# Substitutions in a minibinder against VacJ

The starting design is a helical minibinder of 86 residues, modelled against VacJ from Gammaproteobacteria. All structures and effects on binding described here are computed, not measured.

Target sequence, possibly a single domain: MKMLNRSAISVRLKQPFVDWVNGLDNAQEETVTLAEANQEATVYLVPELDGPEDLGALLEERYLDILENEWLSWEEDSRLWPDNPDRELFDRMIEIEPSFMAFDLDEQAPLMGLPMDEVLDLEAD

Starting binder: PSILEKAEEAVELHDRGEITGRELAEIAIDIIKAAKRDKKYSRFKNLRQNLRIARVLAKAEGVDPDKVEITKHILRQLAARIRAKQ

Backbone model:
Amino acid sequence: MKMLNRSAISVRLKQPFVDWVNGLDNAQEETVTLAEANQEATVYLVPELDGPEDLGALLEERYLDILENEWLSWEEDSRLWPDNPDRELFDRMIEIEPSFMAFDLDEQAPLMGLPMDEVLDLEAD
Amino acid sequence: PSILEKAEEAVELHDRGEITGRELAEIAIDIIKAAKRDKKYSRFKNLRQNLRIARVLAKAEGVDPDKVEITKHILRQLAARIRAKQ
């Protein structure tokens, strides 16, 4: 196995987030429960964190990016996202669980990624 | 064919060399759109992000093999979610 030069945070959704999802105007879709919404928590790889103070600083810098990415996974039209997001809204919608060490158990396969900026550029077309 | 069958077949067709990476991405767009319309699957997390990713891959000239593997991962995870719900 390989230890990464990253920490991780897992995101879980709180009931106000799920209420927002179920309030989207699509009367033909089944509602989602909190348990269903959280069956597959999203993990964000972050710079190495040495403790709770570093976590707090990271969240102050990046909470909006996390919140918007979670909204995007449920609704692509940003006009339907909640208005005027702030740290209080993030805390009401999102629960964070940090993991200070991350290990990659797939030593032989390279870590691959797609820059999300390319996805945004397609909407301009 | 069901969304599950289409997702699994698309991956296999590319594995056998019967379709290109571009064709795979175009098929993935159709499959993800079908899942978004299906009452049972429309609330799966990440469908919208996965559709955006598939659209990027369908427009790319000379599709990067690493990007093809991302498309296969998306389709495999969709199939796994559908199987888990059955």
């Amino acid at each position: 196995m390989k230890m990464l030069n990253r920490s991780a945070i897992s995101v879980r959704l709180k009931q106000p987030f799920v209420d927002w999802v179920n309030g989207l105007d699509n009367a033909q879709e089944e509602t989602v429960t909190l348990a269903e919404a959280n069956q597959e928590a999203t993990v964000y790889l972050v710079p190495e964190l040495d403790g709770p103070e570093d976590l707090g600083a990271l969240l102050e810098e990046r909470y909006l990016d996390i919140l918007e990415n979670e909204w995007l996974s449920w609704e692509e039209d940003s006009r339907l996202w909640p208005d005027n997001p702030d740290r209080e809204l993030f805390d009401r919608m999102i629960e964070i669980e940090p993991s200070f060490m991350a290990f990659d158990l797939d030593e032989q396969a390279p870590l691959m990624g797609l820059p999300m900026d390319e996805v945004l550029d397609l909407e301009a077309d | 064919p069901s969304i599950l069958e289409k997702a699994e077949e698309a991956v296999e067709l590319h594995d056998r060399g019967e379709i290109t990476g571009r064709e795979l991405a175009e098929i993935a767009i159709d499959i993800i759109k079908a899942a978004k319309r299906d009452k049972k699957y429309s609330r799966f997390k990440n469908l919208r992000q996965n559709l955006r990713i598939a659209r990027v891959l369908a427009k790319a000239e000379g599709v990067d093999p690493d990007k093809v593997e991302i498309t296969k991962h998306i389709l495999r995870q969709l199939a796994a979610r559908i199987r888990a719900k059955q």

The binder's third helix lies across target L72, S73, L114 and V119. The loop before it brings binder R43 and K45 to target E29 and E70, while the fourth helix reaches target M112 and E40. Each mutant is built from and compared with the reference, the best design so far.

## 1. R48P and A84R

With R to P at position 48 and A to R at position 84, predicted affinity rises sharply. Near the start of helix 3, R48 touches only target E76, whereas proline fits against S73, W74, E75 and E76. In helix 4, R84 forms a salt bridge with target E40, where alanine has no steady contact. Either substitution could drive the gain, and both enter the reference.

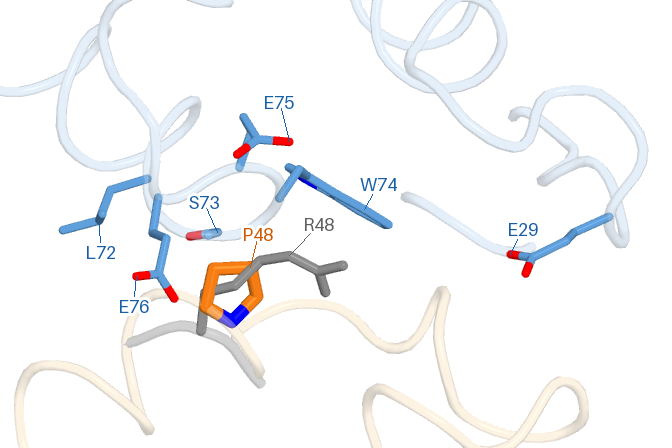
R48P beside target L72 to E76, with the old side chain gray, the new one orange and target residues blue. In every panel, a dashed line is a polar contact in that particular model; only those that persist from model to model count as bonds in the text.

## 2. P48A and R55K

Changing P to A at position 48 and R to K at position 55 lowers predicted affinity. Alanine keeps only target E76 among proline's partners. Farther along helix 3, lysine retains the positive charge but loses arginine's salt bridges to target E76 and D125. Both losses may matter, and the reference stands.

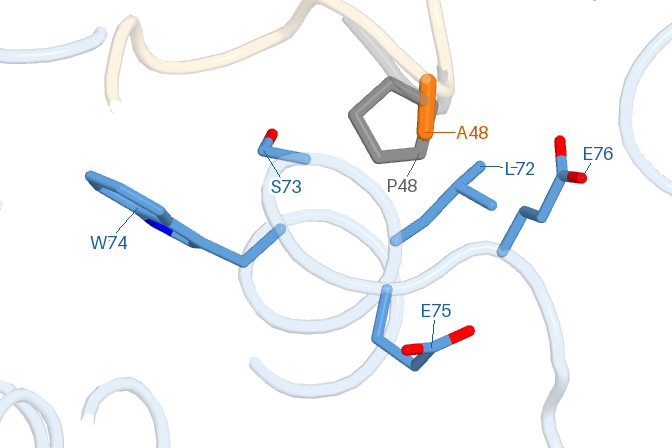
P48A beside target L72 to E76.

## 3. R43Y and R52F

The mutant with R to Y at position 43 and R to F at position 52 ranks lower. The aromatic rings preserve nonpolar contacts, but hydrogen bonds to the target backbone disappear: at V21 and E30 for loop position 43, and at E76 and V119 for position 52 in helix 3. Packing alone seems a poor replacement, and neither substitution is kept.

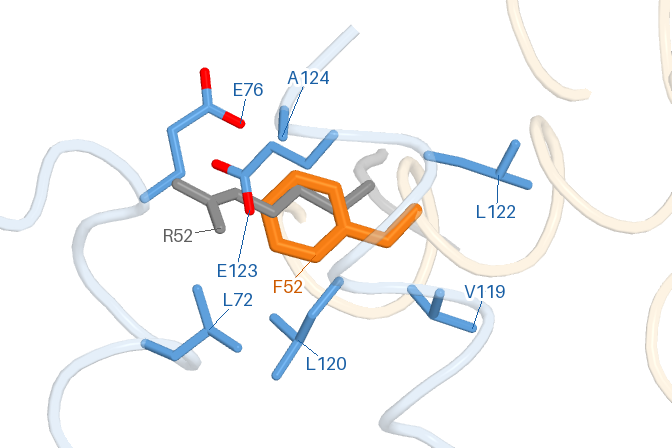
R52F among target L72, E76, V119 and E123.

## 4. E69A

Predicted affinity is about the same after E to A at position 69. Both side chains rest against target M112 from helix 4, suggesting that the carboxylate adds little. The reference keeps its glutamate.

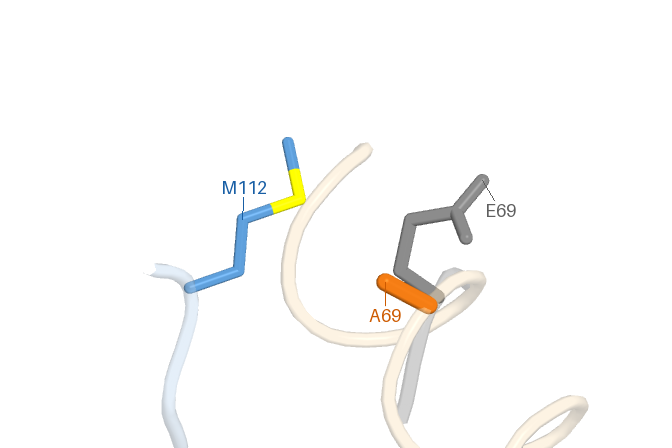
E69A next to target M112.

## 5. R55P

Substituting R to P at position 55 leaves the ranking essentially unchanged. Salt bridges to target E76 and D125 vanish, and proline usually strains a helix. New contacts from binder R43 to target N22 and binder L51 to target E76 may compensate. R55 stays.

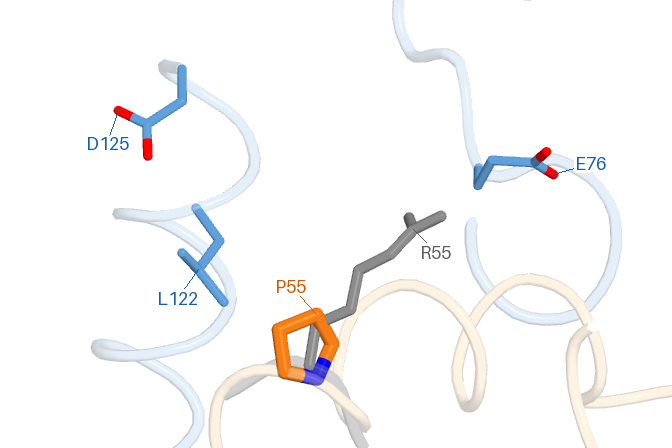
R55P near target E76, L122 and D125.

## 6. Q49K

With Q to K at position 49, the design ranks far higher. From helix 3, glutamine already hydrogen bonds to target N69 and touches L72 and M116. Lysine keeps these contacts, adds hydrogen bonds to target S73 and the N69 backbone, and lies against both residues. Its longer chain probably brings a charged donor within reach of their oxygens. This mutant becomes the reference.

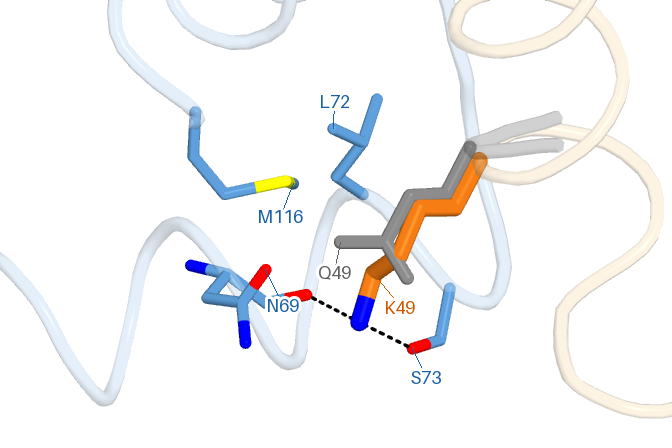
Q49K among target N69, L72, S73 and M116.

## 7. V56S

Predicted affinity falls with V to S at position 56. Valine, in helix 3, sits against target E118 and V119, which serine only grazes. A small polar side chain probably covers this partly nonpolar patch less well, so V56 remains.

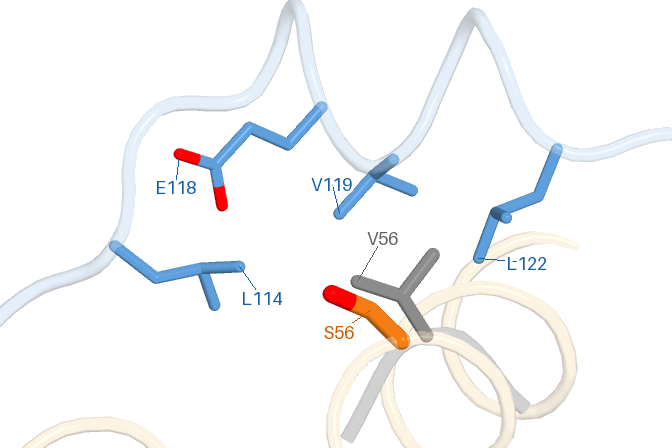
V56S facing target L114, E118, V119 and L122.

## 8. R52H and L57M

Combining R to H at position 52 with L to M at position 57 makes predicted affinity fall steeply. The shorter histidine loses contact with target L72 and the hydrogen bond to the E76 backbone, while methionine meets target L114 as leucine does. Binder K45 and R55 also lose salt bridges. Position 52 is the likelier cause, though it is not isolated, and both substitutions are dropped.

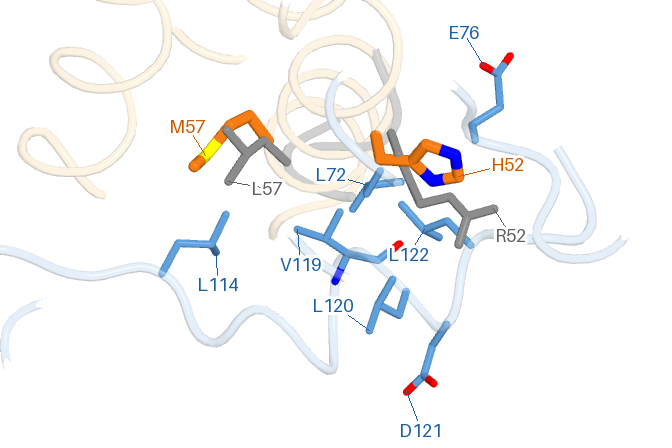
R52H and L57M with target L72, E76, L114, V119 and L122.

## 9. R81K

The mutant carrying R to K at position 81 ranks about level with the reference. Either residue makes a salt bridge from helix 4 to target E40, so the charge appears to matter more than the group bearing it. R81 is retained.

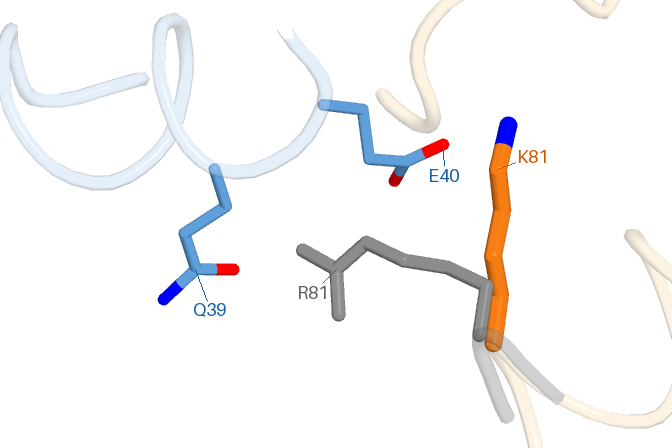
R81K beside target Q39 and E40.

## 10. N46E

Changing N to E at position 46 hardly moves predicted affinity. Both loop residues hydrogen bond to target S73, partly backbone to backbone, which may explain why the new charge is tolerated. The reference is unchanged.

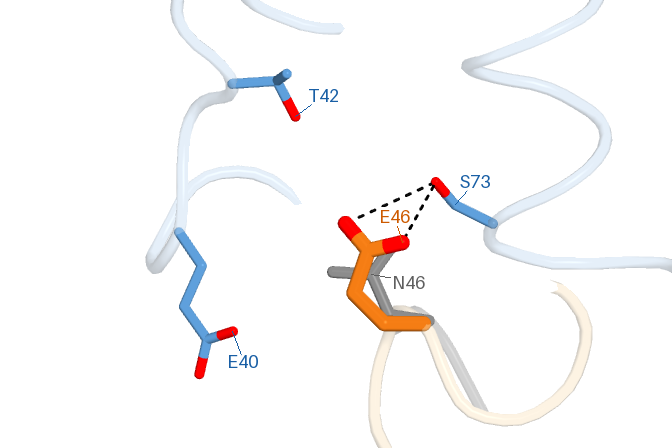
N46E near target E40, T42 and S73.

## 11. K49F and R55W

With K to F at position 49 and R to W at position 55, the mutant ranks far lower. Phenylalanine still touches target N69, L72 and S73, but the hydrogen bonds to them are gone. Tryptophan trades the salt bridge to target E76 for contact with A124. Since position 55 tolerates proline, losing K49 is probably the larger cost, although tryptophan's bulk may contribute. Neither is carried forward.

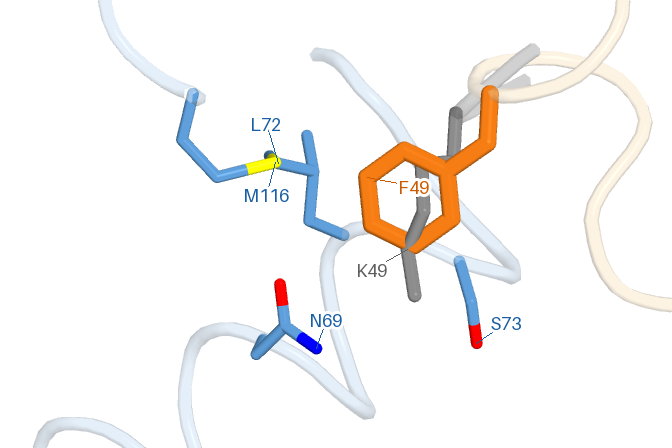
K49F among target N69, L72, S73 and M116.

## 12. K45R and E69D

Predicted affinity falls when K to R at position 45 accompanies E to D at position 69. In the loop, arginine keeps target T42, E70 and W74 as partners, but leaves S73 and shifts a hydrogen bond from the backbone of E40 to that of A37. The shorter aspartate scarcely reaches target M112. Either change in fit could be responsible, and the reference holds.

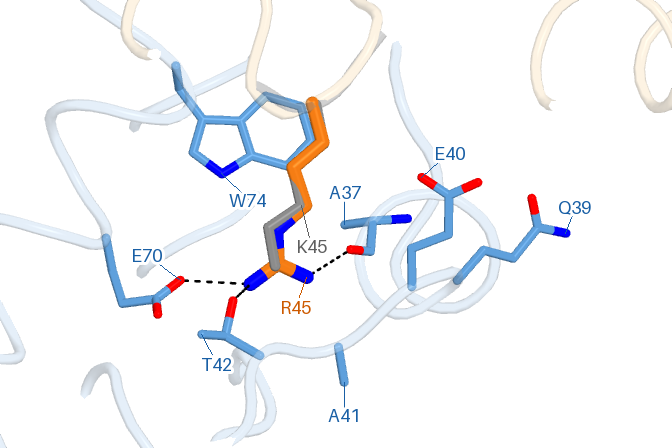
K45R among target A37, E40, T42, E70 and W74.

## 13. P48A

On its own, P to A at position 48 ranks lower. Alanine touches target W74, E75 and E76 but misses S73. Proline's ring probably fills this site better and may also steady the start of the helix. P48 stays.

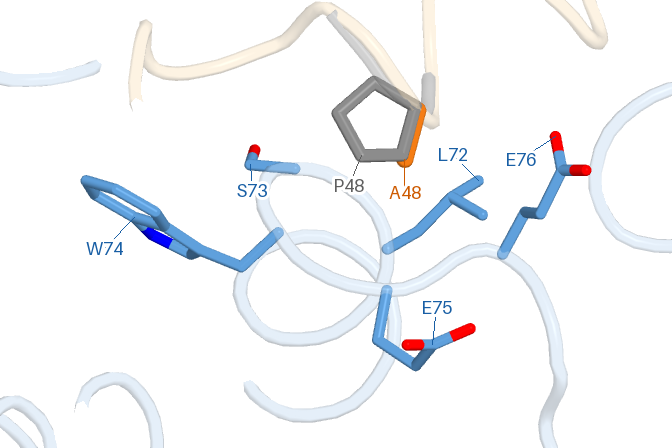
P48A against target L72 to E76.

## 14. R43E

Substituting R to E at position 43 lowers predicted affinity. In the current reference, arginine forms salt bridges with target D25 and E29 and hydrogen bonds to N22 and the V21 backbone. Glutamate loses them all and is probably repelled by this acidic stretch, so R43 is kept.

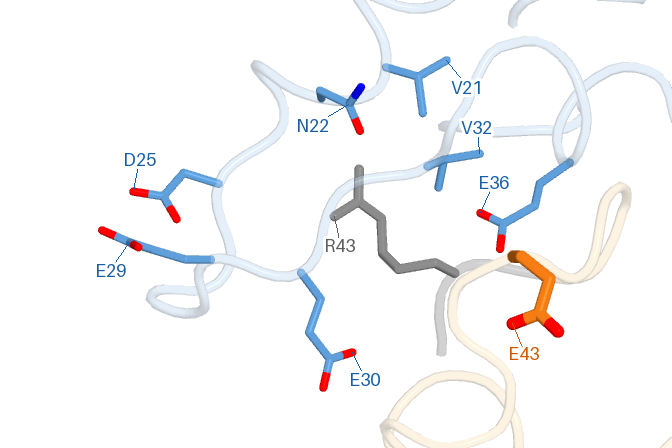
R43E near target V21, N22, D25, E29 and V32.

## 15. L47F

The design ranks lower with L to F at position 47. Both residues merely brush target S73 from helix 3, so direct contacts do not explain the result. Binder K45 loses its salt bridge to target E70 and binder V56 parts from target V119, hinting that the larger ring shifts the binder. L47 remains.

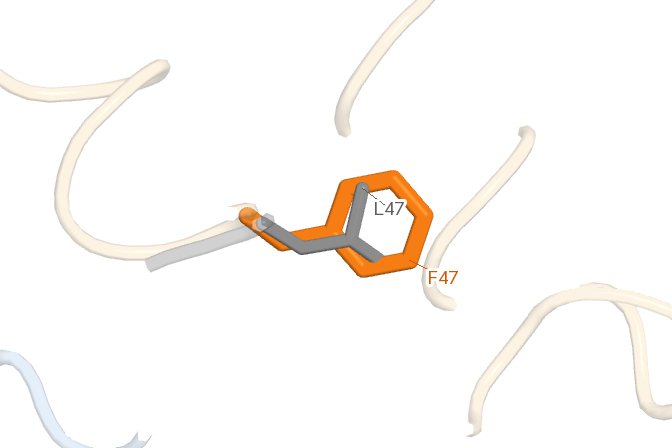
L47F, with no target residue close enough to be drawn.

## 16. L57I

Predicted affinity rises with L to I at position 57. Both isomers contact target L114 from helix 3, while binder K67 gains contact with L114 and binder I53 loses it. Branching nearer the backbone may improve local packing, though the contacts offer no firm explanation. I57 joins the reference.

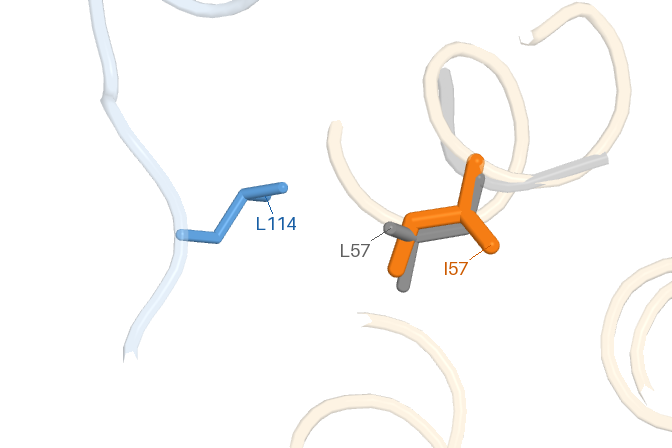
L57I next to target L114.

## 17. P48A and D66E

Pairing P to A at position 48 with D to E at position 66 brings a large fall in predicted affinity. Alanine again loses target S73, while either acid in helix 4 touches target M112. The fall exceeds that for P48A alone, so E66 may add a cost, but the reference also differs. Neither substitution is adopted.

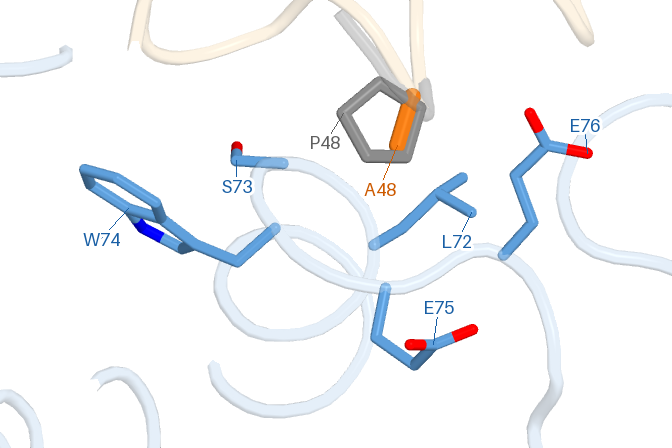
P48A alongside target L72 to E76.

## The best design and what VacJ favors

Mutant 16, carrying R48P, Q49K, L57I and A84R, is the best overall. It ranks far higher than the start, and its interface is predicted with confidence.

Final binder: PSILEKAEEAVELHDRGEITGRELAEIAIDIIKAAKRDKKYSRFKNLPKNLRIARVIAKAEGVDPDKVEITKHILRQLAARIRRKQ

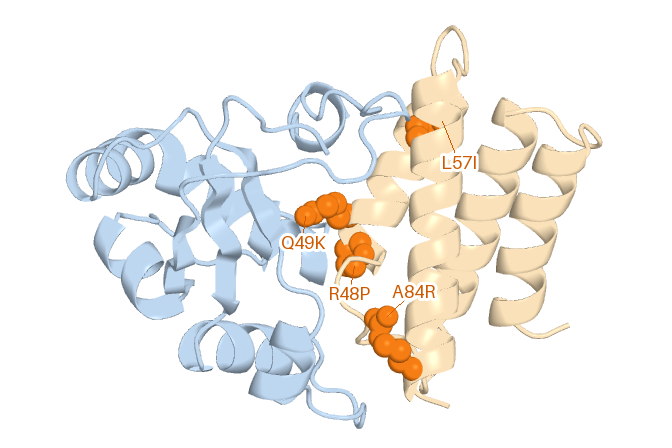
The final complex, with the target pale blue, the binder pale orange and side chains that differ from the start as orange spheres.

The predictions favor a binder that meets this acidic surface with long, positively charged hydrogen bond donors. The clearest cases are K49 at target N69 and S73, and R43 near target E29. Paired substitutions also point to R52, reaching the backbone of target E76 and V119, and K45, at target T42 and E70. Binder R81 and R84 pair with target E40, and lysine serves about as well at position 81.

Among these polar contacts, the models prefer compact nonpolar side chains: proline at 48 against target S73 to E76, valine at 56 on target V119, and isoleucine at 57 on target L114. Binder positions 46, 55 and 69 each tolerate a substitution without gaining from it.

The predictions argue against an acid at binder position 43, phenylalanine at 47, alanine at 48 and serine at 56. With less certainty, because those substitutions come in pairs, they also disfavor aromatic rings in place of the long donors at 43, 49 and 52.